Student: How does a minibinder grip a surface where acidic side chains lie among aromatic rings, so that covering the rings risks stripping water from the charges? The target is Immunity protein 22 from Bacillales, possibly one domain of it.

Target: MRNVVTVWGTTLQSADELADFLTPVYDEDGEVIPSGFLTASGLEWVDEDFFEVHEVQDAEARADFFMYLENEYAMNATLDRKEWPEKLTEEIGKYPHVILLYGNESRYGPINEKLFDLTEGGQEKDSPLVLLAKLVFETEER

Starting binder: SPPPQPPFRLILEGPRIEVIDRFGRLVEIRDVRIEDDDTITAIVTARDGPGTLYRYTIRFRRRGDRHHRVEQSAVQIQ

Structure prediction before any mutation:
């Protein structure tokens, strides 16, 4: 089954700011007000249940994040650390937090499939959000 | 700081209740409790990396036509 994880650097500092940035709001008519993440990323819609947030500013926290990310793929053996984009490893320390967003081709309904088509240039202006990596890999189906 | 809380999705398929992980794979369900008309709690077992087994307690609450994860806790049971 094909999977994608996108890793985004963010300048947002607090957990409350991050939660607000990732959460859509619905108006009185039930219409969605796009989240800050959607506006900054240029995505039309995401399943917000598939976000993870990690602290990465401190060197120890950053090492823990790299170990977490590496361990997520250890069982799949399809990605190793040398295949990670240099932007991820070289620039992650500029950000207090990273946001992960998962997507896949699940037979139980696809999750965030538009992430497979995401291009790395679309969000690089004066944005609170920078795409550091788009990792595409396969997992065994269960 | 607390460990990251990996995403899970609840799938209702007729009489069946399933949970999938962030990679779109079925996870082992240890227990499911229907708390009320809108709330389901699932207890699942999943690995986080090659050596760590977790039991996740996940509360899902219905919003519209889908359940969303509203609370999650983890206990390492390796």

Tutor: It must accommodate both chemistries. None of these binders has been made or assayed, so every structure and outcome is a prediction.

Student: What does Arg63→Tyr do in the binder's fifth strand?

Tutor: It ranks far below the start. Arg63 forms a salt bridge with target Glu48, which neutral tyrosine cannot do, and the variant has no reliable placement.

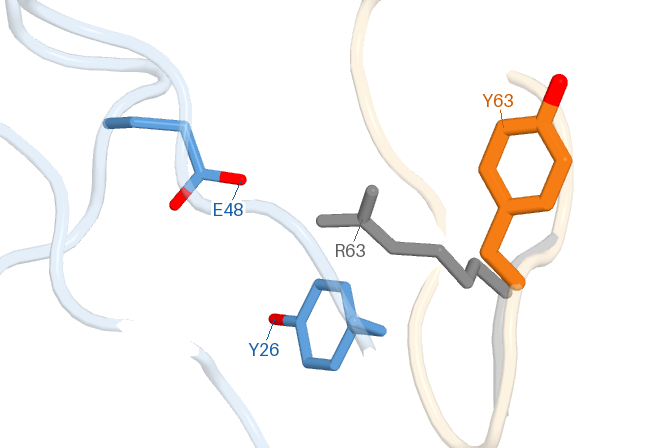
Arg63→Tyr overlaid on the earlier pose, with the old side chain gray, the new orange, and target Tyr26 and Glu48 blue. These views use one predicted model apiece and draw its polar contacts as dashes; the text counts only contacts that most of the models share.

Student: And Arg22→Thr, in a loop?

Tutor: That is predicted to destabilize the complex severely, leaving its geometry uncertain. Arg22 pairs with target Glu52 and Glu72, hydrogen-bonds to Tyr68 and lies against Tyr102. Threonine probably lacks both the charge and the reach.

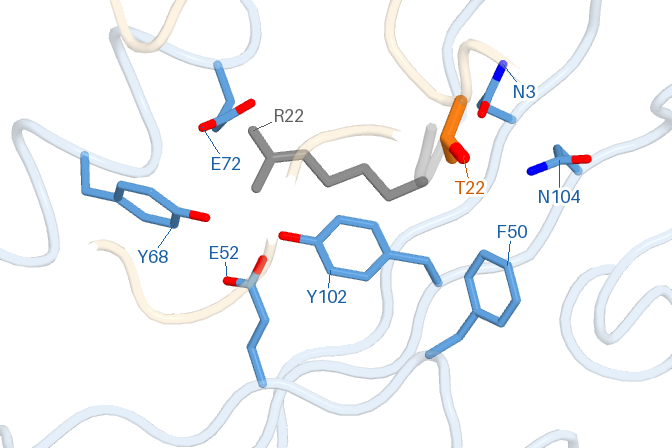
Arg22→Thr overlaid on the earlier pose, near target Glu52, Tyr68 and Glu72.

Student: Next door, Phe23→Lys?

Tutor: A much poorer predicted binder, with no dependable pose. The ring rests against target Asn3, Tyr102, Phe137 and Thr139, an uncharged patch that may resist burying lysine's charge.

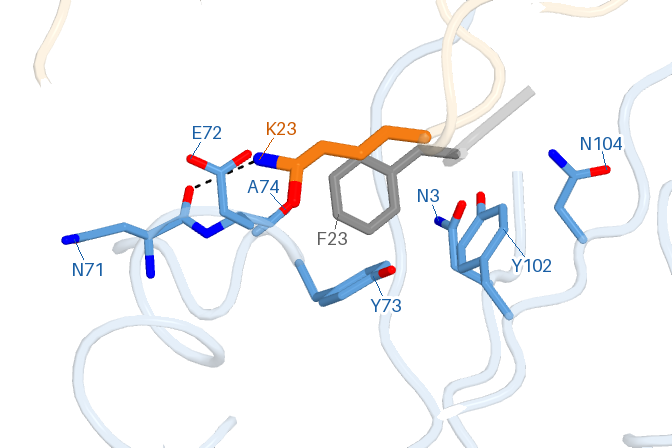
Phe23→Lys near target Asn3 and Tyr102.

Student: What about Phe23→Thr?

Tutor: It also scores far below the start, without settling on the target. Threonine is neutral, so losing the broad ring may be damaging in itself.

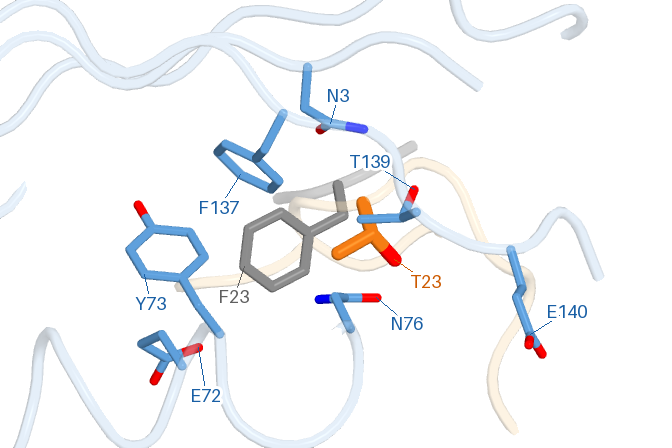
Phe23→Thr overlaid on the earlier pose, near target Phe137 and Thr139.

Student: Arg25→His with Leu26→Pro, along that loop?

Tutor: The modelled interface deteriorates sharply, and docking becomes uncertain. Originally Arg25 touches target Arg142, and Leu26 meets target Tyr108. Proline may distort the loop, but the mutations cannot be separated here.

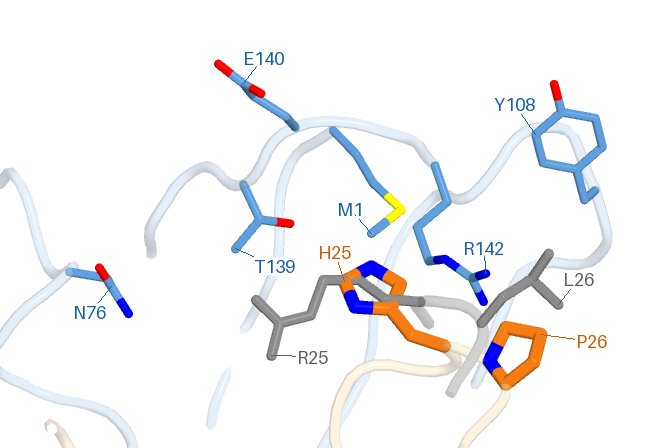
Arg25→His and Leu26→Pro near target Tyr108 and Arg142.

Student: Arg69→Lys, in the sixth strand?

Tutor: This ranks higher and becomes the incumbent, the design that subsequent mutations build on. Arginine hydrogen-bonds to the backbone of target Asp49, whereas lysine bonds to that residue through its own backbone. Binder Arg9 also gains a hydrogen bond to target Pro110's backbone. Perhaps the slimmer side chain seats better while keeping the charge.

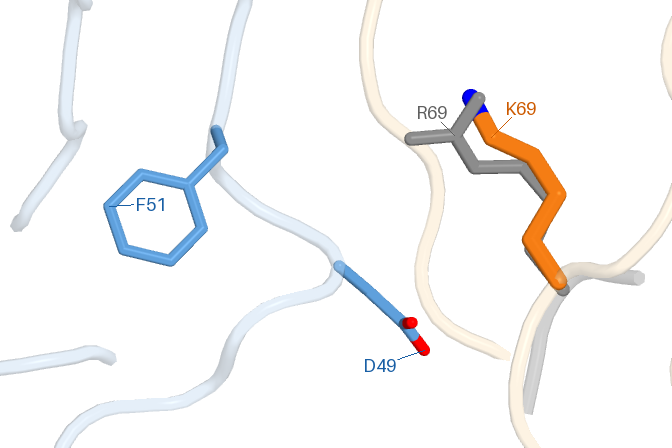
Arg69→Lys near target Asp49 and Phe51.

Student: How does Arg25→Tyr fare?

Tutor: Far below the incumbent, with no trustworthy placement. It removes a positive charge close to target Arg142, which might seem helpful, so the contacts don't explain this.

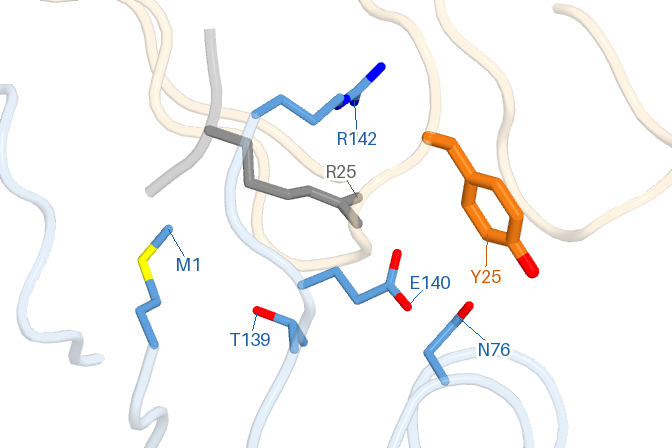
Arg25→Tyr overlaid on the earlier pose, near target Thr139 and Arg142.

Student: And Phe23→Val?

Tutor: It ranks far lower, its pose unresolved. The incumbent's ring spans target Asn3, Tyr73, Phe137 and Thr139. Valine is hydrophobic too, but presumably too short to cover them.

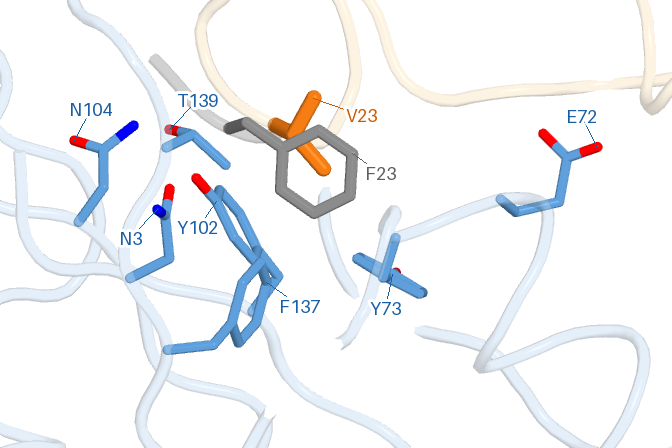
Phe23→Val near target Tyr73 and Phe137.

Student: What of the loop mutations Pro7→Lys, Phe8→Lys and Pro50→Tyr?

Tutor: Together they give a far poorer predicted binder with no clear pose. Pro7 nestles against target Phe50, Glu52 and Tyr102, Phe8 only grazes the target, and Pro50 meets target Asn71. Lost proline packing and rigidity may outweigh any attraction from the lysines.

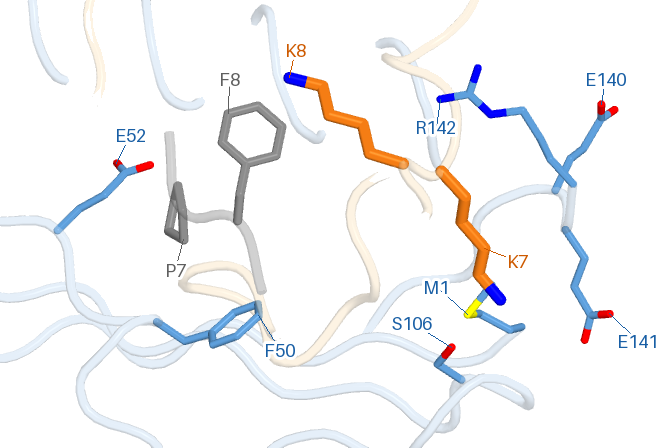
Pro7→Lys and Phe8→Lys overlaid on the earlier pose, near target Phe50 and Glu52.

Student: Phe23→His with Pro50→Asp?

Tutor: The pair scores far below the incumbent and cannot be placed reliably. It alters both the ring against target Phe137 and the proline against target Asn71, so either could be responsible.

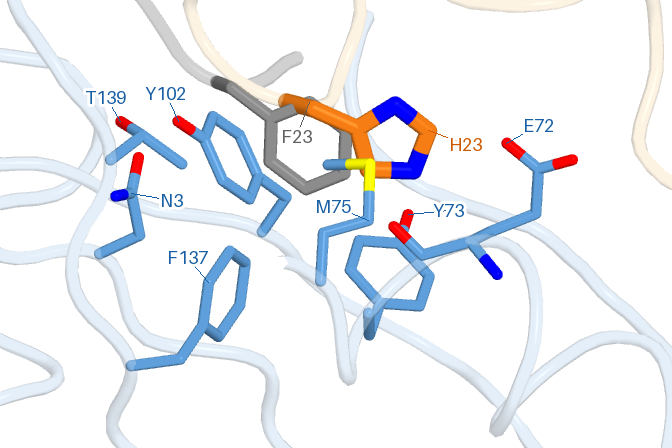
Phe23→His near target Asn3, Tyr73 and Phe137.

Student: Pro6→Arg, Phe23→His and Ala46→Ser together?

Tutor: The modelled interface improves, and all three carry forward. Where Pro6 only brushes target Glu52 from its loop, Arg6 forms a salt bridge and also lies against Tyr68. His23 retains ring packing and hydrogen-bonds to target Tyr73 and, through its backbone, Asn3. Position 46, in the fourth strand, has no steady contact either way. Binder Arg22 loses its Glu52 bridge, and Lys69 its Asp49 bond. Arg6 plausibly helps, but no mutation is isolated.

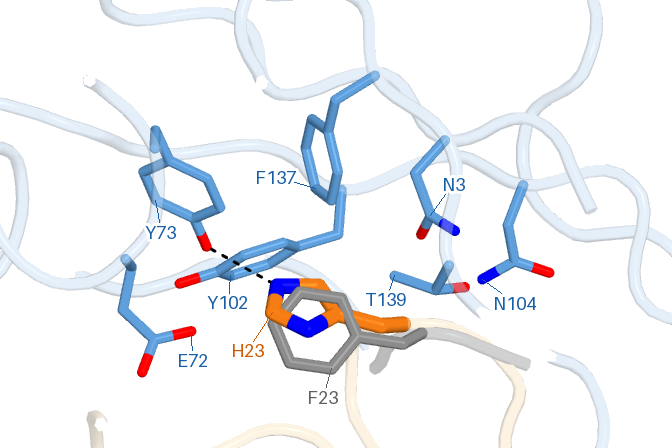
Phe23→His near target Asn3, Tyr73 and Tyr102.

Student: Arg25→Ile on that background?

Tutor: It is predicted to destabilize the complex greatly, leaving no convincing arrangement. Arg25 now only skims target Met1, Thr139 and Glu140, so lost contacts hardly explain it.

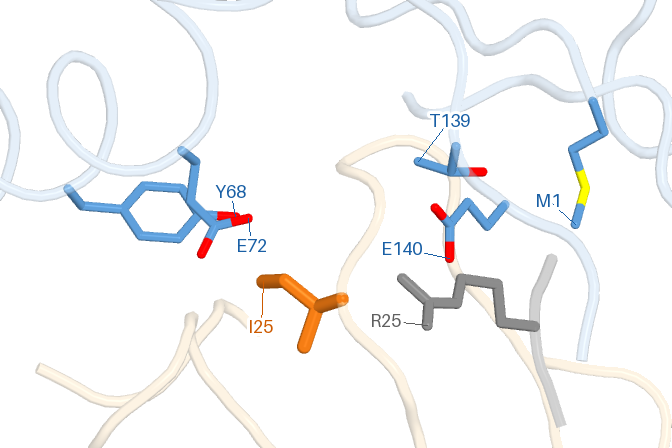
Arg25→Ile overlaid on the earlier pose, near target Met1, Thr139 and Glu140.

Student: Pro4→Gln near the amino terminus, with Asp48→Asn in the fourth strand?

Tutor: The ranking is about level, so the incumbent stays. Asn48 removes a negative charge near target Glu72, while Gln4 gives up contact with target His54. Binder Ser1 and Gln5 gain hydrogen bonds as His23 loses its bond to target Tyr73. These shifts may cancel.

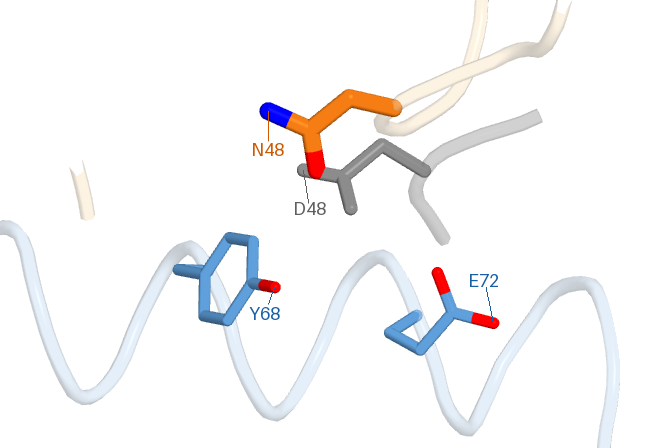
Asp48→Asn near target Tyr68 and Glu72.

Student: Asp21→Tyr in a loop, with Arg66→Met in the sixth strand?

Tutor: That variant ranks far lower and finds no definite pose. Asp21 scarcely reaches target Phe50, but Arg66 pairs with target Asp47 and Asp49. Methionine cannot form those salt bridges, though tyrosine's bulk could also matter.

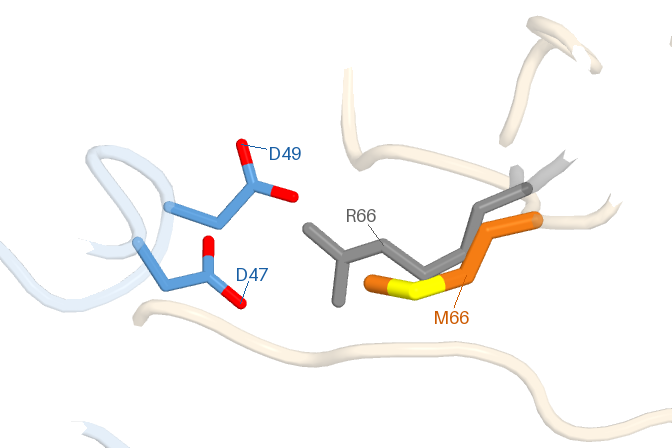
Arg66→Met overlaid on the earlier pose, near target Asp47 and Asp49.

Student: Arg25→His with Pro50→Asp?

Tutor: This scores above the incumbent and replaces it. Unlike the loosely touching arginine, His25 settles against target Met1 and Thr139, hydrogen-bonding to Thr139 and the backbone of Glu140. A compact polar ring seems to fit where tyrosine and isoleucine do not. Asp50 keeps proline's contact with target Asn71, while binder Arg22 and Lys69 regain their lost bonds. Each mutation appears earlier in a losing variant, so context evidently matters.

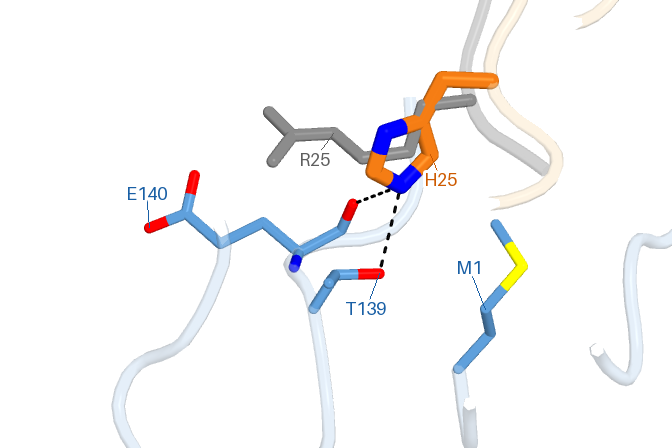
Arg25→His near target Met1, Thr139 and Glu140.

Student: His23→Phe, Asp48→Ala and Gly49→Ser?

Tutor: The modelled interface deteriorates greatly. Phe23 keeps histidine's contacts with target Asn3 and Phe137 and adds others, while Ala48 makes none steadily. Ser49 hydrogen-bonds to target Glu72 in place of glycine's backbone. Binder Arg6 switches from target Glu52 to Glu72, and Asp50 leaves target Asn71. That rearrangement may be the cost, but the contacts give no clear answer.

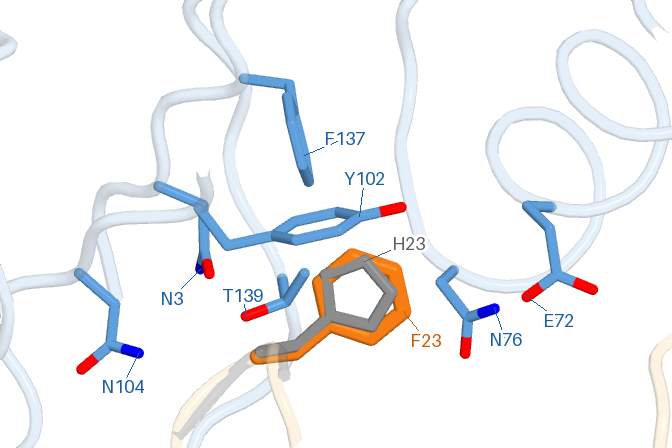
His23→Phe near target Asn3, Asn76 and Phe137.

Student: Arg6→His, Leu26→Ile and Asp50→Val?

Tutor: A poorer predicted binder results. His6 hydrogen-bonds to target Tyr68 but lacks arginine's bridge to Glu52, which binder Arg22 also loses. Ile26 and Val50 still meet target Tyr108 and Asn71 respectively, so lost charge pairing is the likelier cause.

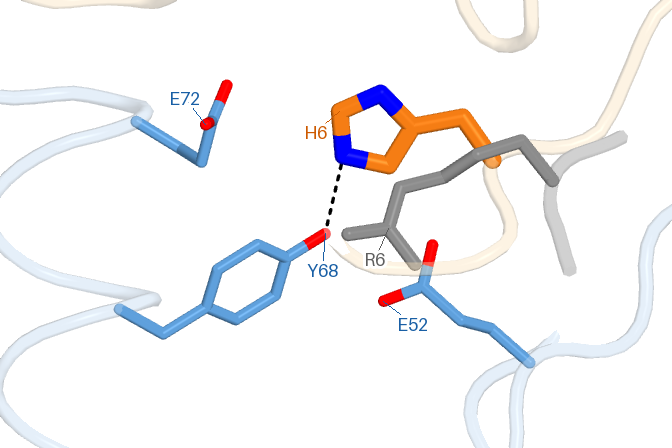
Arg6→His near target Glu52, Tyr68 and Glu72.

Student: Leu26→Met, Arg66→Gln and His68→Trp?

Tutor: These rank far below the incumbent, with no credible placement. Leu26 lies against target Tyr108, while Arg66 and His68 only skirt the target's acidic loop around Asp47. Less positive charge and more bulk there may hurt, as may replacing leucine.

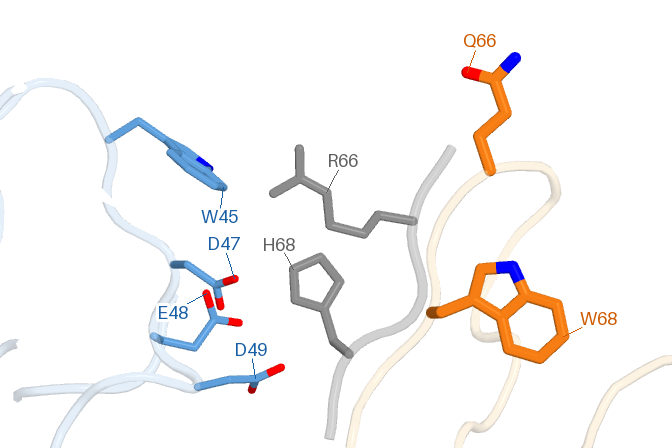
Arg66→Gln and His68→Trp overlaid on the earlier pose, near target Trp45, Asp47, Glu48 and Asp49.

Student: Which design is best overall?

Tutor: The incumbent carrying Pro6→Arg, Phe23→His, Arg25→His, Ala46→Ser, Pro50→Asp and Arg69→Lys. It ranks far above the start, with a confidently predicted interface.

Final binder: SPPPQRPFRLILEGPRIEVIDRHGHLVEIRDVRIEDDDTITAIVTSRDGDGTLYRYTIRFRRRGDRHHKVEQSAVQIQ

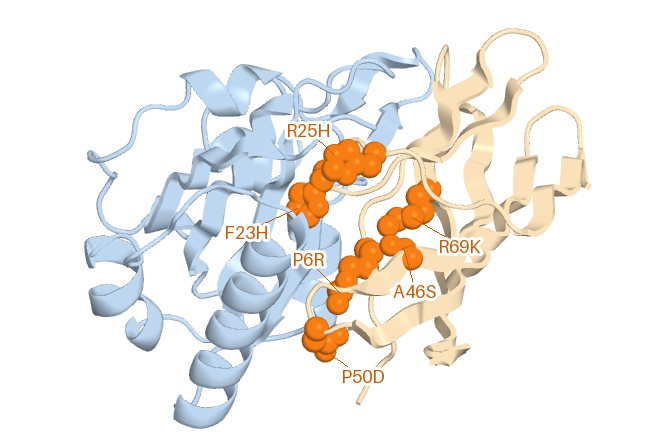
The final complex, with the target pale blue, the binder pale orange and mutated side chains as orange spheres.

Student: So what does this target want?

Tutor: The predictions favor long, positive binder side chains facing the target's acids: Arg6 and Arg22 at Glu52, Arg22 also at Glu72, Arg9 at Asp47, and Arg63 at Glu48, with Lys69 beside Asp49. They keep nonpolar packing on the target's rings, with binder Pro7 on Phe50 and Tyr102, and binder Ile20 and Leu26 on Tyr108. They also favor a ring at binder position 23 and a small polar ring at 25, although histidine's advantage at each appears only alongside other mutations.

They disfavor neutralizing binder Arg22 or Arg63, and possibly Arg66, placing lysine or short branched residues at 23, and placing tyrosine or isoleucine at 25. Positive charge seems useful where it reaches an acid without sacrificing the packing around it.